A tryptophan, sitting in a loop just after a proline, is the most distinctive residue of this site on a cupin domain-containing protein from Enterobacteriaceae. The starting design, a 64-residue minibinder, reached it with an arginine and ran one strand alongside a strand of the target.

Target sequence: APGARTVFDAQQTMLVEPVFPWDEQLRFDMFAVTLAPGAQSDSTPHERGVTEHVVVIEGELELQTDGVWRRLGPGEGLKFAGDRPHAYRNATSLPVRFHSLIHYPSP

Starting binder: MARDLRDVRVKDARAFDQDGNEVTAPPDFLERHRNAPAFFVRLDGREFLVIIDRGRVYLLELED

Predicted starting complex, target first:
Amino acid sequence: APGARTVFDAQQTMLVEPVFPWDEQLRFDMFAVTLAPGAQSDSTPHERGVTEHVVVIEGELELQTDGVWRRLGPGEGLKFAGDRPHAYRNATSLPVRFHSLIHYPSP
Amino acid sequence: MARDLRDVRVKDARAFDQDGNEVTAPPDFLERHRNAPAFFVRLDGREFLVIIDRGRVYLLELED
């Protein structure tokens, strides 16, 4: 793509690429995220009412919500409350790529 | 409970706008974005913090 990319340099531990720019009217961000084999990402609680949708594009993602790990393969997704603790992990030997949409409630 | 972004020790910080252009991180950016989506990413003993907030992205290298 012609736009510049945000690259997380930790030996390609996590790469974040916008899929759609921030949409002020619909109040969402959407990213393509790549997690390296063996990487884990723990999220802080977000703003109250934030929701997240994740859809796996390639590879296998483990996603923890409500203390429970769920495994997602290509084409599978999950909607969850982003204002609760959650975590992403790649327990495989290959990169995982997923899309993440983060929606912010109206003020 | 989850970690507070304001308690981290930052070795290096880079900020980007929604077009991917690198911009200057304001001195108080951790406080400004304290409730934003943020990811503590770990691999092989190294830790990074990625903050994503309505078109602004911060990439931080943390120190222990």

All structures and binding changes here were computed, and none was measured. Each candidate was made from, and compared with, the best design so far, called the parent.

## Candidate 1: position 20

The first mutation put tyrosine in place of Gly20, a binder loop residue that grazed the target's Ala4. Computed binding went up, and this became the parent. The new ring lay against target Thr6, Phe8 and Pro18, probably covering nonpolar surface that glycine could not reach.

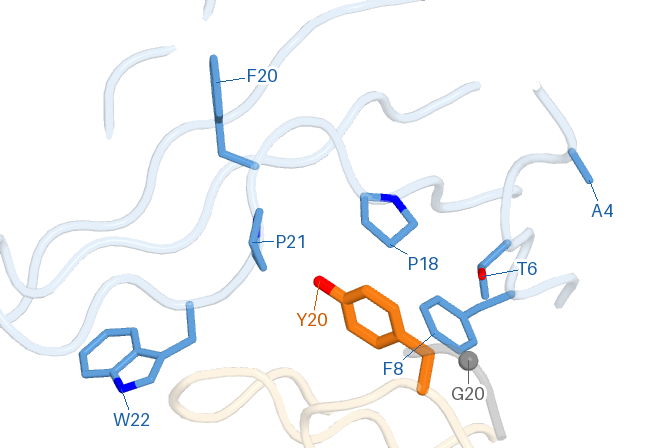
Tyrosine in place of Gly20 near target Thr6, Phe8 and Pro18, with the old residue gray, the new orange and the target blue. In every panel, a dashed line is a polar contact in that particular model; only those that persist from model to model count as bonds in the text.

## Candidate 2: positions 37, 38, 39 and 43

The binder took alanine in place of Pro37, lysine in place of Ala38, and asparagine in place of both Phe39 and Leu43. On the target, the proline had touched His46, Ile102 and Tyr104; the alanine, Thr44; the phenylalanine, Met14, Ser41 and Tyr88; and the leucine, Thr13, Gly38 and Ala39.

Computed binding rose, and all four were carried forward. Binder Ala37 still touched target His46, while new hydrogen bonds joined Lys38 to target Thr44, Asn39 to target Ser43, and Asn43 to the backbone of target Pro37. Polar partners may suit this edge, rich in hydroxyls and backbone groups, though no single mutation could be credited.

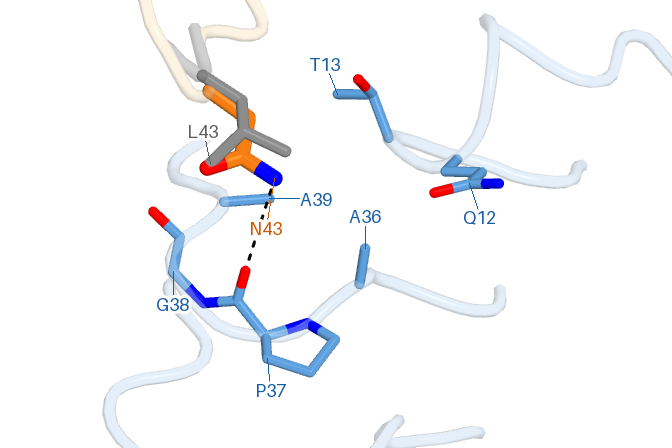
Asparagine in place of Leu43, near target Thr13, Pro37 and Ala39.

## Candidate 3: positions 20, 40, 42 and 46

This binder had arginine in place of Tyr20, methionine in place of Phe40, alanine in place of Arg42 and tyrosine in place of Arg46. Tyr20 had touched target Pro18, Pro21 and Phe31, and Arg46 had brushed target Gln11. Phe40 and Arg42 had paired backbones with target Asp42 and Gln40, respectively, with Arg42 also salt-bridging that aspartate.

Computed binding fell sharply, and the binder could not be placed reliably. Removing both the ring and the salt bridge was a plausible cause.

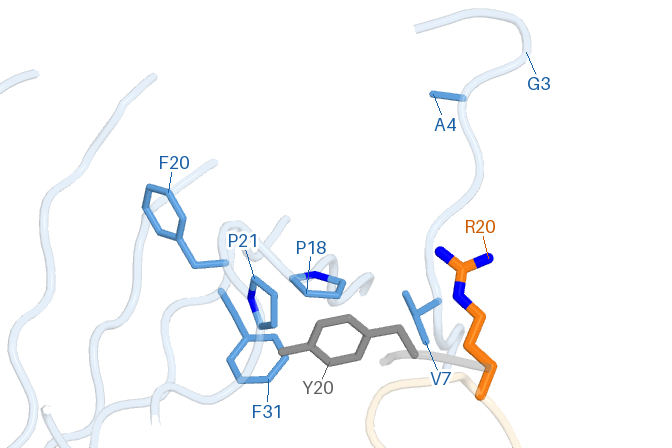
Arginine in place of Tyr20, near target Pro18, Pro21 and Phe31.

## Candidate 4: positions 14 and 41

Methionine went in place of binder Arg14, which had no lasting contact, and leucine in place of Val41, which rested against target Thr13, Met14 and Ser41. Computed binding went down. The leucine kept Thr13 and Met14 but lost Ser41; compact, strand-favoring valine may have fitted better, though neither mutation was tried alone.

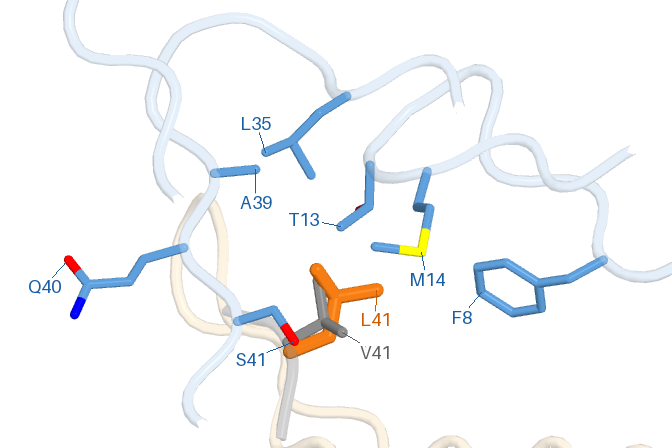
Leucine in place of Val41, near target Thr13, Met14 and Ser41.

## Candidate 5: positions 20, 38, 52 and 54

The binder received phenylalanine in place of Tyr20, proline in place of Lys38, lysine in place of Ile52 and tyrosine in place of Arg54. Tyr20 and Ile52 had shared target Phe31, and Lys38 had bonded to target Thr44. Arg54 had lain against target Trp22 and Tyr104 and salt-bridged Glu47.

The drop in computed binding was large, leaving no trustworthy structure. Proline cannot donate a backbone hydrogen bond, and lysine brought charge to a nonpolar contact; either could have contributed.

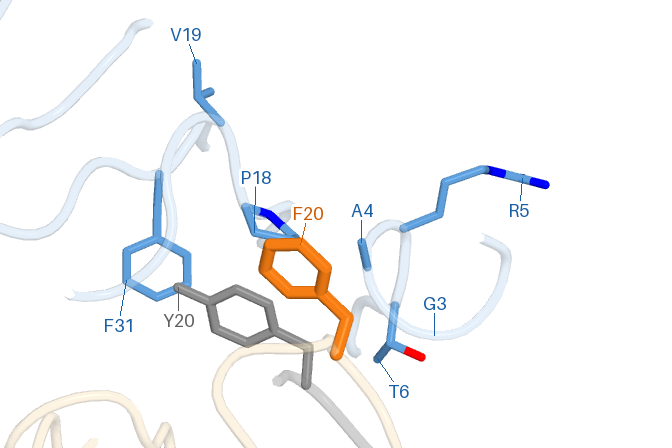
Phenylalanine in place of Tyr20, overlaid on the earlier pose near target Pro18 and Phe31.

## Candidate 6: position 36

Glycine was tried in place of binder Ala36, which lightly touched target Thr44, Pro45 and His46. Computed binding declined. Neighboring Asn35 lost its backbone bond to target Glu47, perhaps because glycine loosened the loop.

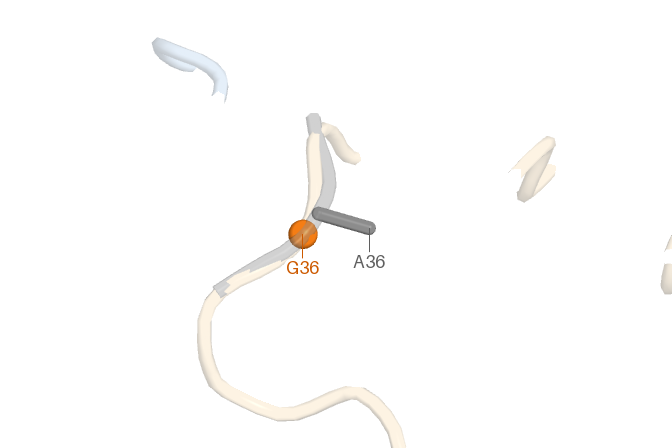
Glycine in place of Ala36, with no target residue close enough to draw.

## Candidate 7: positions 20, 42, 48 and 54

This binder carried glutamate in place of Tyr20, lysine in place of Arg42, tyrosine in place of Phe48 and phenylalanine in place of Arg54. Tyr20 had covered target Pro18, Pro21 and Phe31, and Phe48 target Phe8, Ala10 and Thr13. The arginines had salt-bridged target Asp42 and Glu47.

Computed binding plunged, and the binder's position was uncertain. Making both ring contacts more polar may have hurt, but the four effects could not be separated.

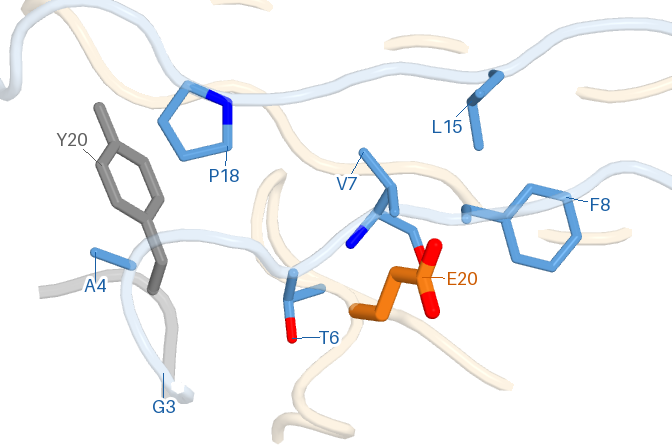
Glutamate in place of Tyr20, overlaid on the earlier pose near target Val7, Phe8 and Pro18.

## Candidate 8: positions 19 and 59

Glutamate went in place of binder Asp19, which had no regular partner, and threonine in place of Leu59, which touched target Phe8. Computed binding went up, making this the new parent.

Glu19 found no partner either, and Thr59 kept Phe8. Binder Val50 now reached Phe8 too, and Asn43 met target Gly38. The smaller threonine may have let the surfaces settle closer, though its effect was not isolated.

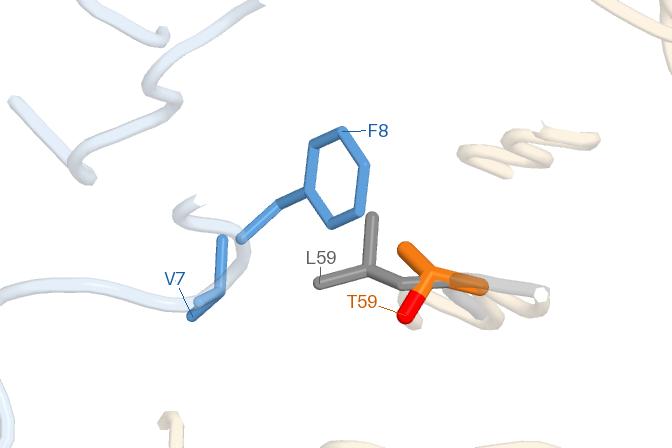
Threonine in place of Leu59, beside target Val7 and Phe8.

## Candidate 9: positions 42 and 53

The binder took methionine in place of Arg42, the partner of target Gln40 and Asp42, and serine in place of Asp53, which skimmed target Asp29 and Tyr104. Computed binding went far down, with no dependable placement. Uncharged methionine could not form the salt bridge, a likely contributor.

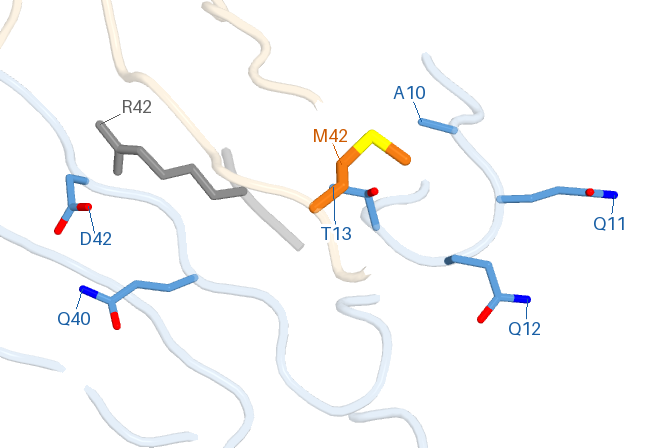
Methionine in place of Arg42, overlaid on the earlier pose near target Gln40 and Asp42.

## Candidate 10: positions 20 and 43

Glycine returned in place of binder Tyr20, which by now touched target Val7, Pro18, Pro21 and Phe31 and bonded to the backbone of target Phe20. Threonine went in place of Asn43, which bonded to the backbone at target Gln12 and Pro37.

Computed binding decreased. The binder shifted, with Gly20 bonding to target Gly3 and Thr43 to target Thr13. These bonds apparently did not make up for the ring and the amide.

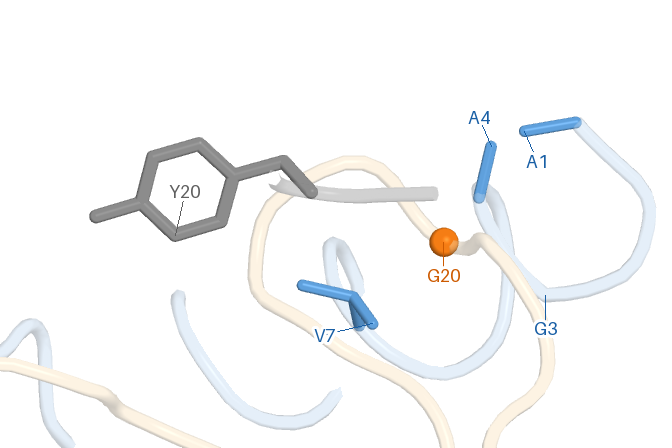
Glycine in place of Tyr20 near target Gly3 and Val7, with the old binder overlaid on the new pose.

## Candidate 11: position 35

Tryptophan was put in place of binder Asn35, whose backbone bonded to target Glu47. Computed binding held about level, and the parent stayed. The bond survived, suggesting that the side chain mattered little here.

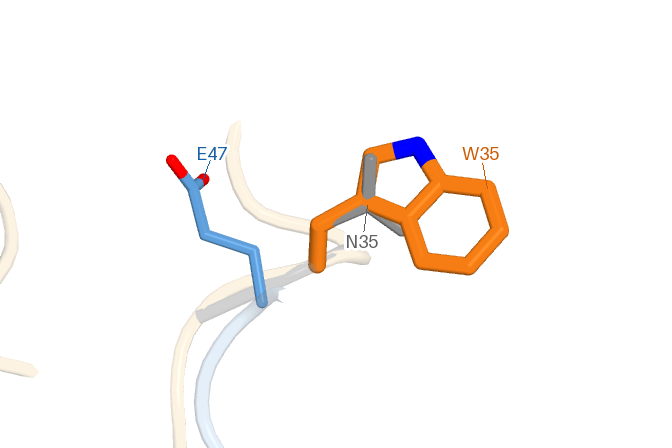
Tryptophan in place of Asn35, beside target Glu47.

## Candidate 12: position 21

Methionine went in place of Asn21, a binder loop residue without a consistent target contact. Computed binding dropped steeply. Methionine gained no partner, so direct contacts did not explain this. The binder moved, however, and its Tyr20 lost target Pro18 and Phe20, while its Gln18 left target Trp22. Asparagine may have helped shape the loop.

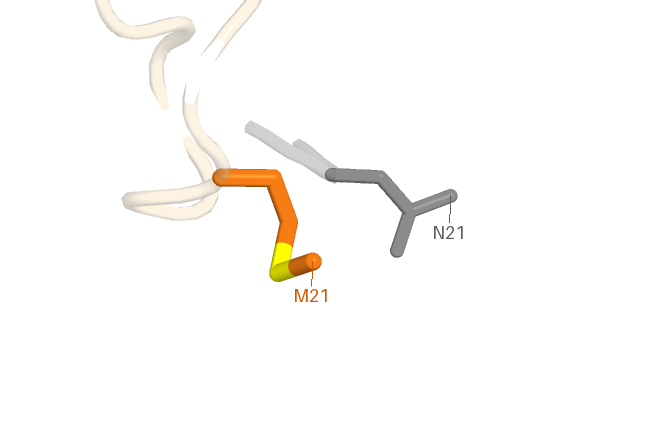
Methionine in place of Asn21, with the old binder overlaid on the new pose and no target residue near enough to draw.

## Candidate 13: position 48

Arginine was tested in place of binder Phe48, which lay against target Phe8, Ala10 and Thr13. Computed binding fell a long way, and no reliable complex emerged. This largely nonpolar patch probably accommodated a charge poorly.

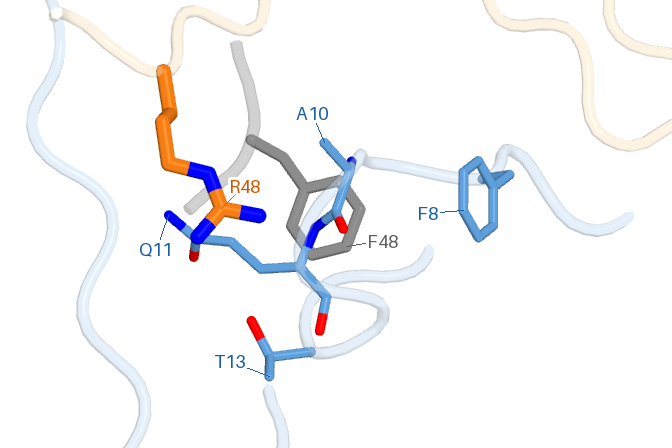
Arginine in place of Phe48, near target Phe8, Ala10 and Thr13.

## Candidate 14: positions 20 and 40

The binder received proline in place of Tyr20, the ring against target Pro18, Pro21 and Phe31, and aspartate in place of Phe40, whose backbone paired with target Asp42. Down went computed binding, by a wide margin. The binder shifted and Pro20 held no steady contact, although Asp40 kept its backbone bond. Losing the ring and bringing two acids close may both have counted.

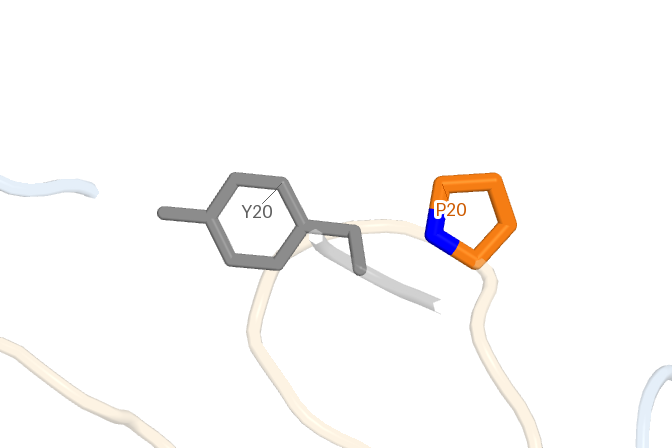
Proline in place of Tyr20, with the old binder overlaid on the new pose and no target residue near enough to draw.

## Candidate 15: positions 20 and 40

The same binder residues, with the same contacts, changed again: alanine in place of Tyr20 and tryptophan in place of Phe40. Computed binding went down. Trp40 preserved the backbone pairing, but Ala20 reached only target Arg5, seemingly too small to cover the tyrosine's patch.

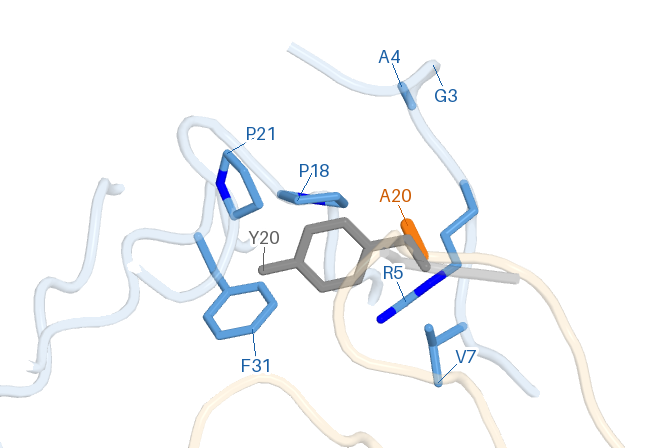
Alanine in place of Tyr20, near target Arg5, Pro18 and Phe31.

## Candidate 16: position 42

The only mutation was alanine in place of binder Arg42, which paired with the backbone of target Gln40 and salt-bridged target Asp42. Computed binding sank sharply. Both interactions vanished, leaving alanine just grazing target Thr13. The arginine probably anchored the strand pairing, consistent with the losses in every candidate that replaced it.

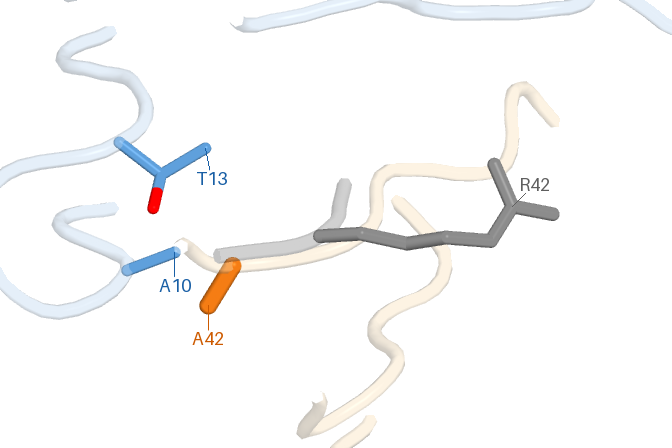
Alanine in place of Arg42 near target Ala10 and Thr13, with the old binder overlaid on the new pose.

## Candidate 17: positions 20, 35, 52 and 54

This binder had arginine in place of Tyr20, serine in place of Asn35, phenylalanine in place of Ile52 and leucine in place of Arg54. Tyr20 and Ile52 had touched target Phe31, Asn35 and Arg54 had bonded to target Glu47, and Arg54 had also met target Trp22, Asp29 and Tyr104.

Computed binding was far lower. In a shifted pose, Arg20 turned to target Gln11, Ser35 only brushed Glu47, Phe52 touched target Val16 and Phe31, and Leu54 kept just Trp22. The added nonpolar contact evidently could not offset these losses.

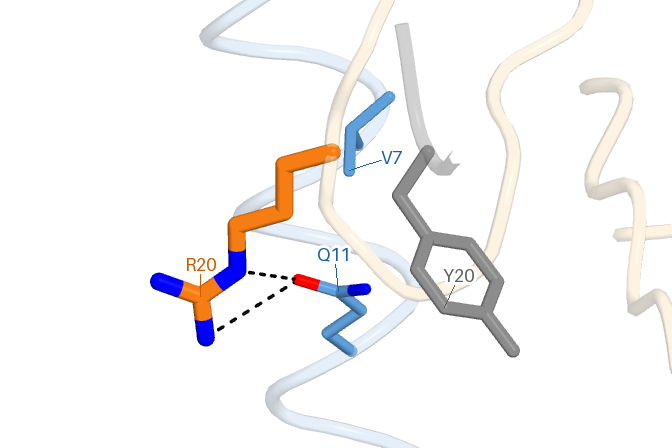
Arginine in place of Tyr20 near target Val7 and Gln11, with the old binder overlaid on the new pose.

## What the predictions favored

The best design was candidate 8, which also carried the mutations of candidates 1 and 2. Its computed binding was far above the start's, and its interface was predicted with confidence.

Final binder: MARDLRDVRVKDARAFDQEYNEVTAPPDFLERHRNAAKNFVRNDGREFLVIIDRGRVYTLELED

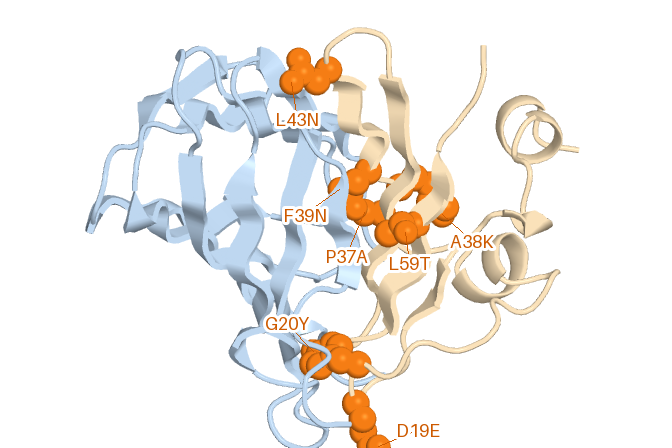
The final complex, with the target pale blue, the binder pale orange and the changed side chains as orange spheres.

Single mutations gave the clearest lessons. The predictions favored tyrosine at binder position 20, over the target's Val7, Pro18, Pro21 and Phe31; phenylalanine at 48, against target Phe8 and Ala10; and arginine at 42, facing target Asp42. They also favored keeping Asn21 and Ala36 in the binder's loops, while position 35 tolerated a bulky ring.

Combined mutations gave weaker support for alanine at binder position 37, lysine at 38, hydrogen-bonding asparagines at 39 and 43, compact valine at 41 and threonine at 59. The same held for nonpolar Ile52 against target Phe31, and for Arg54 between target Trp22 and Glu47. The predictions argued against putting charge on the nonpolar patches, shrinking the ring at 20, removing the salt bridge at 42, or disturbing the backbone bonds along the target's edge from Gln40 to Glu47.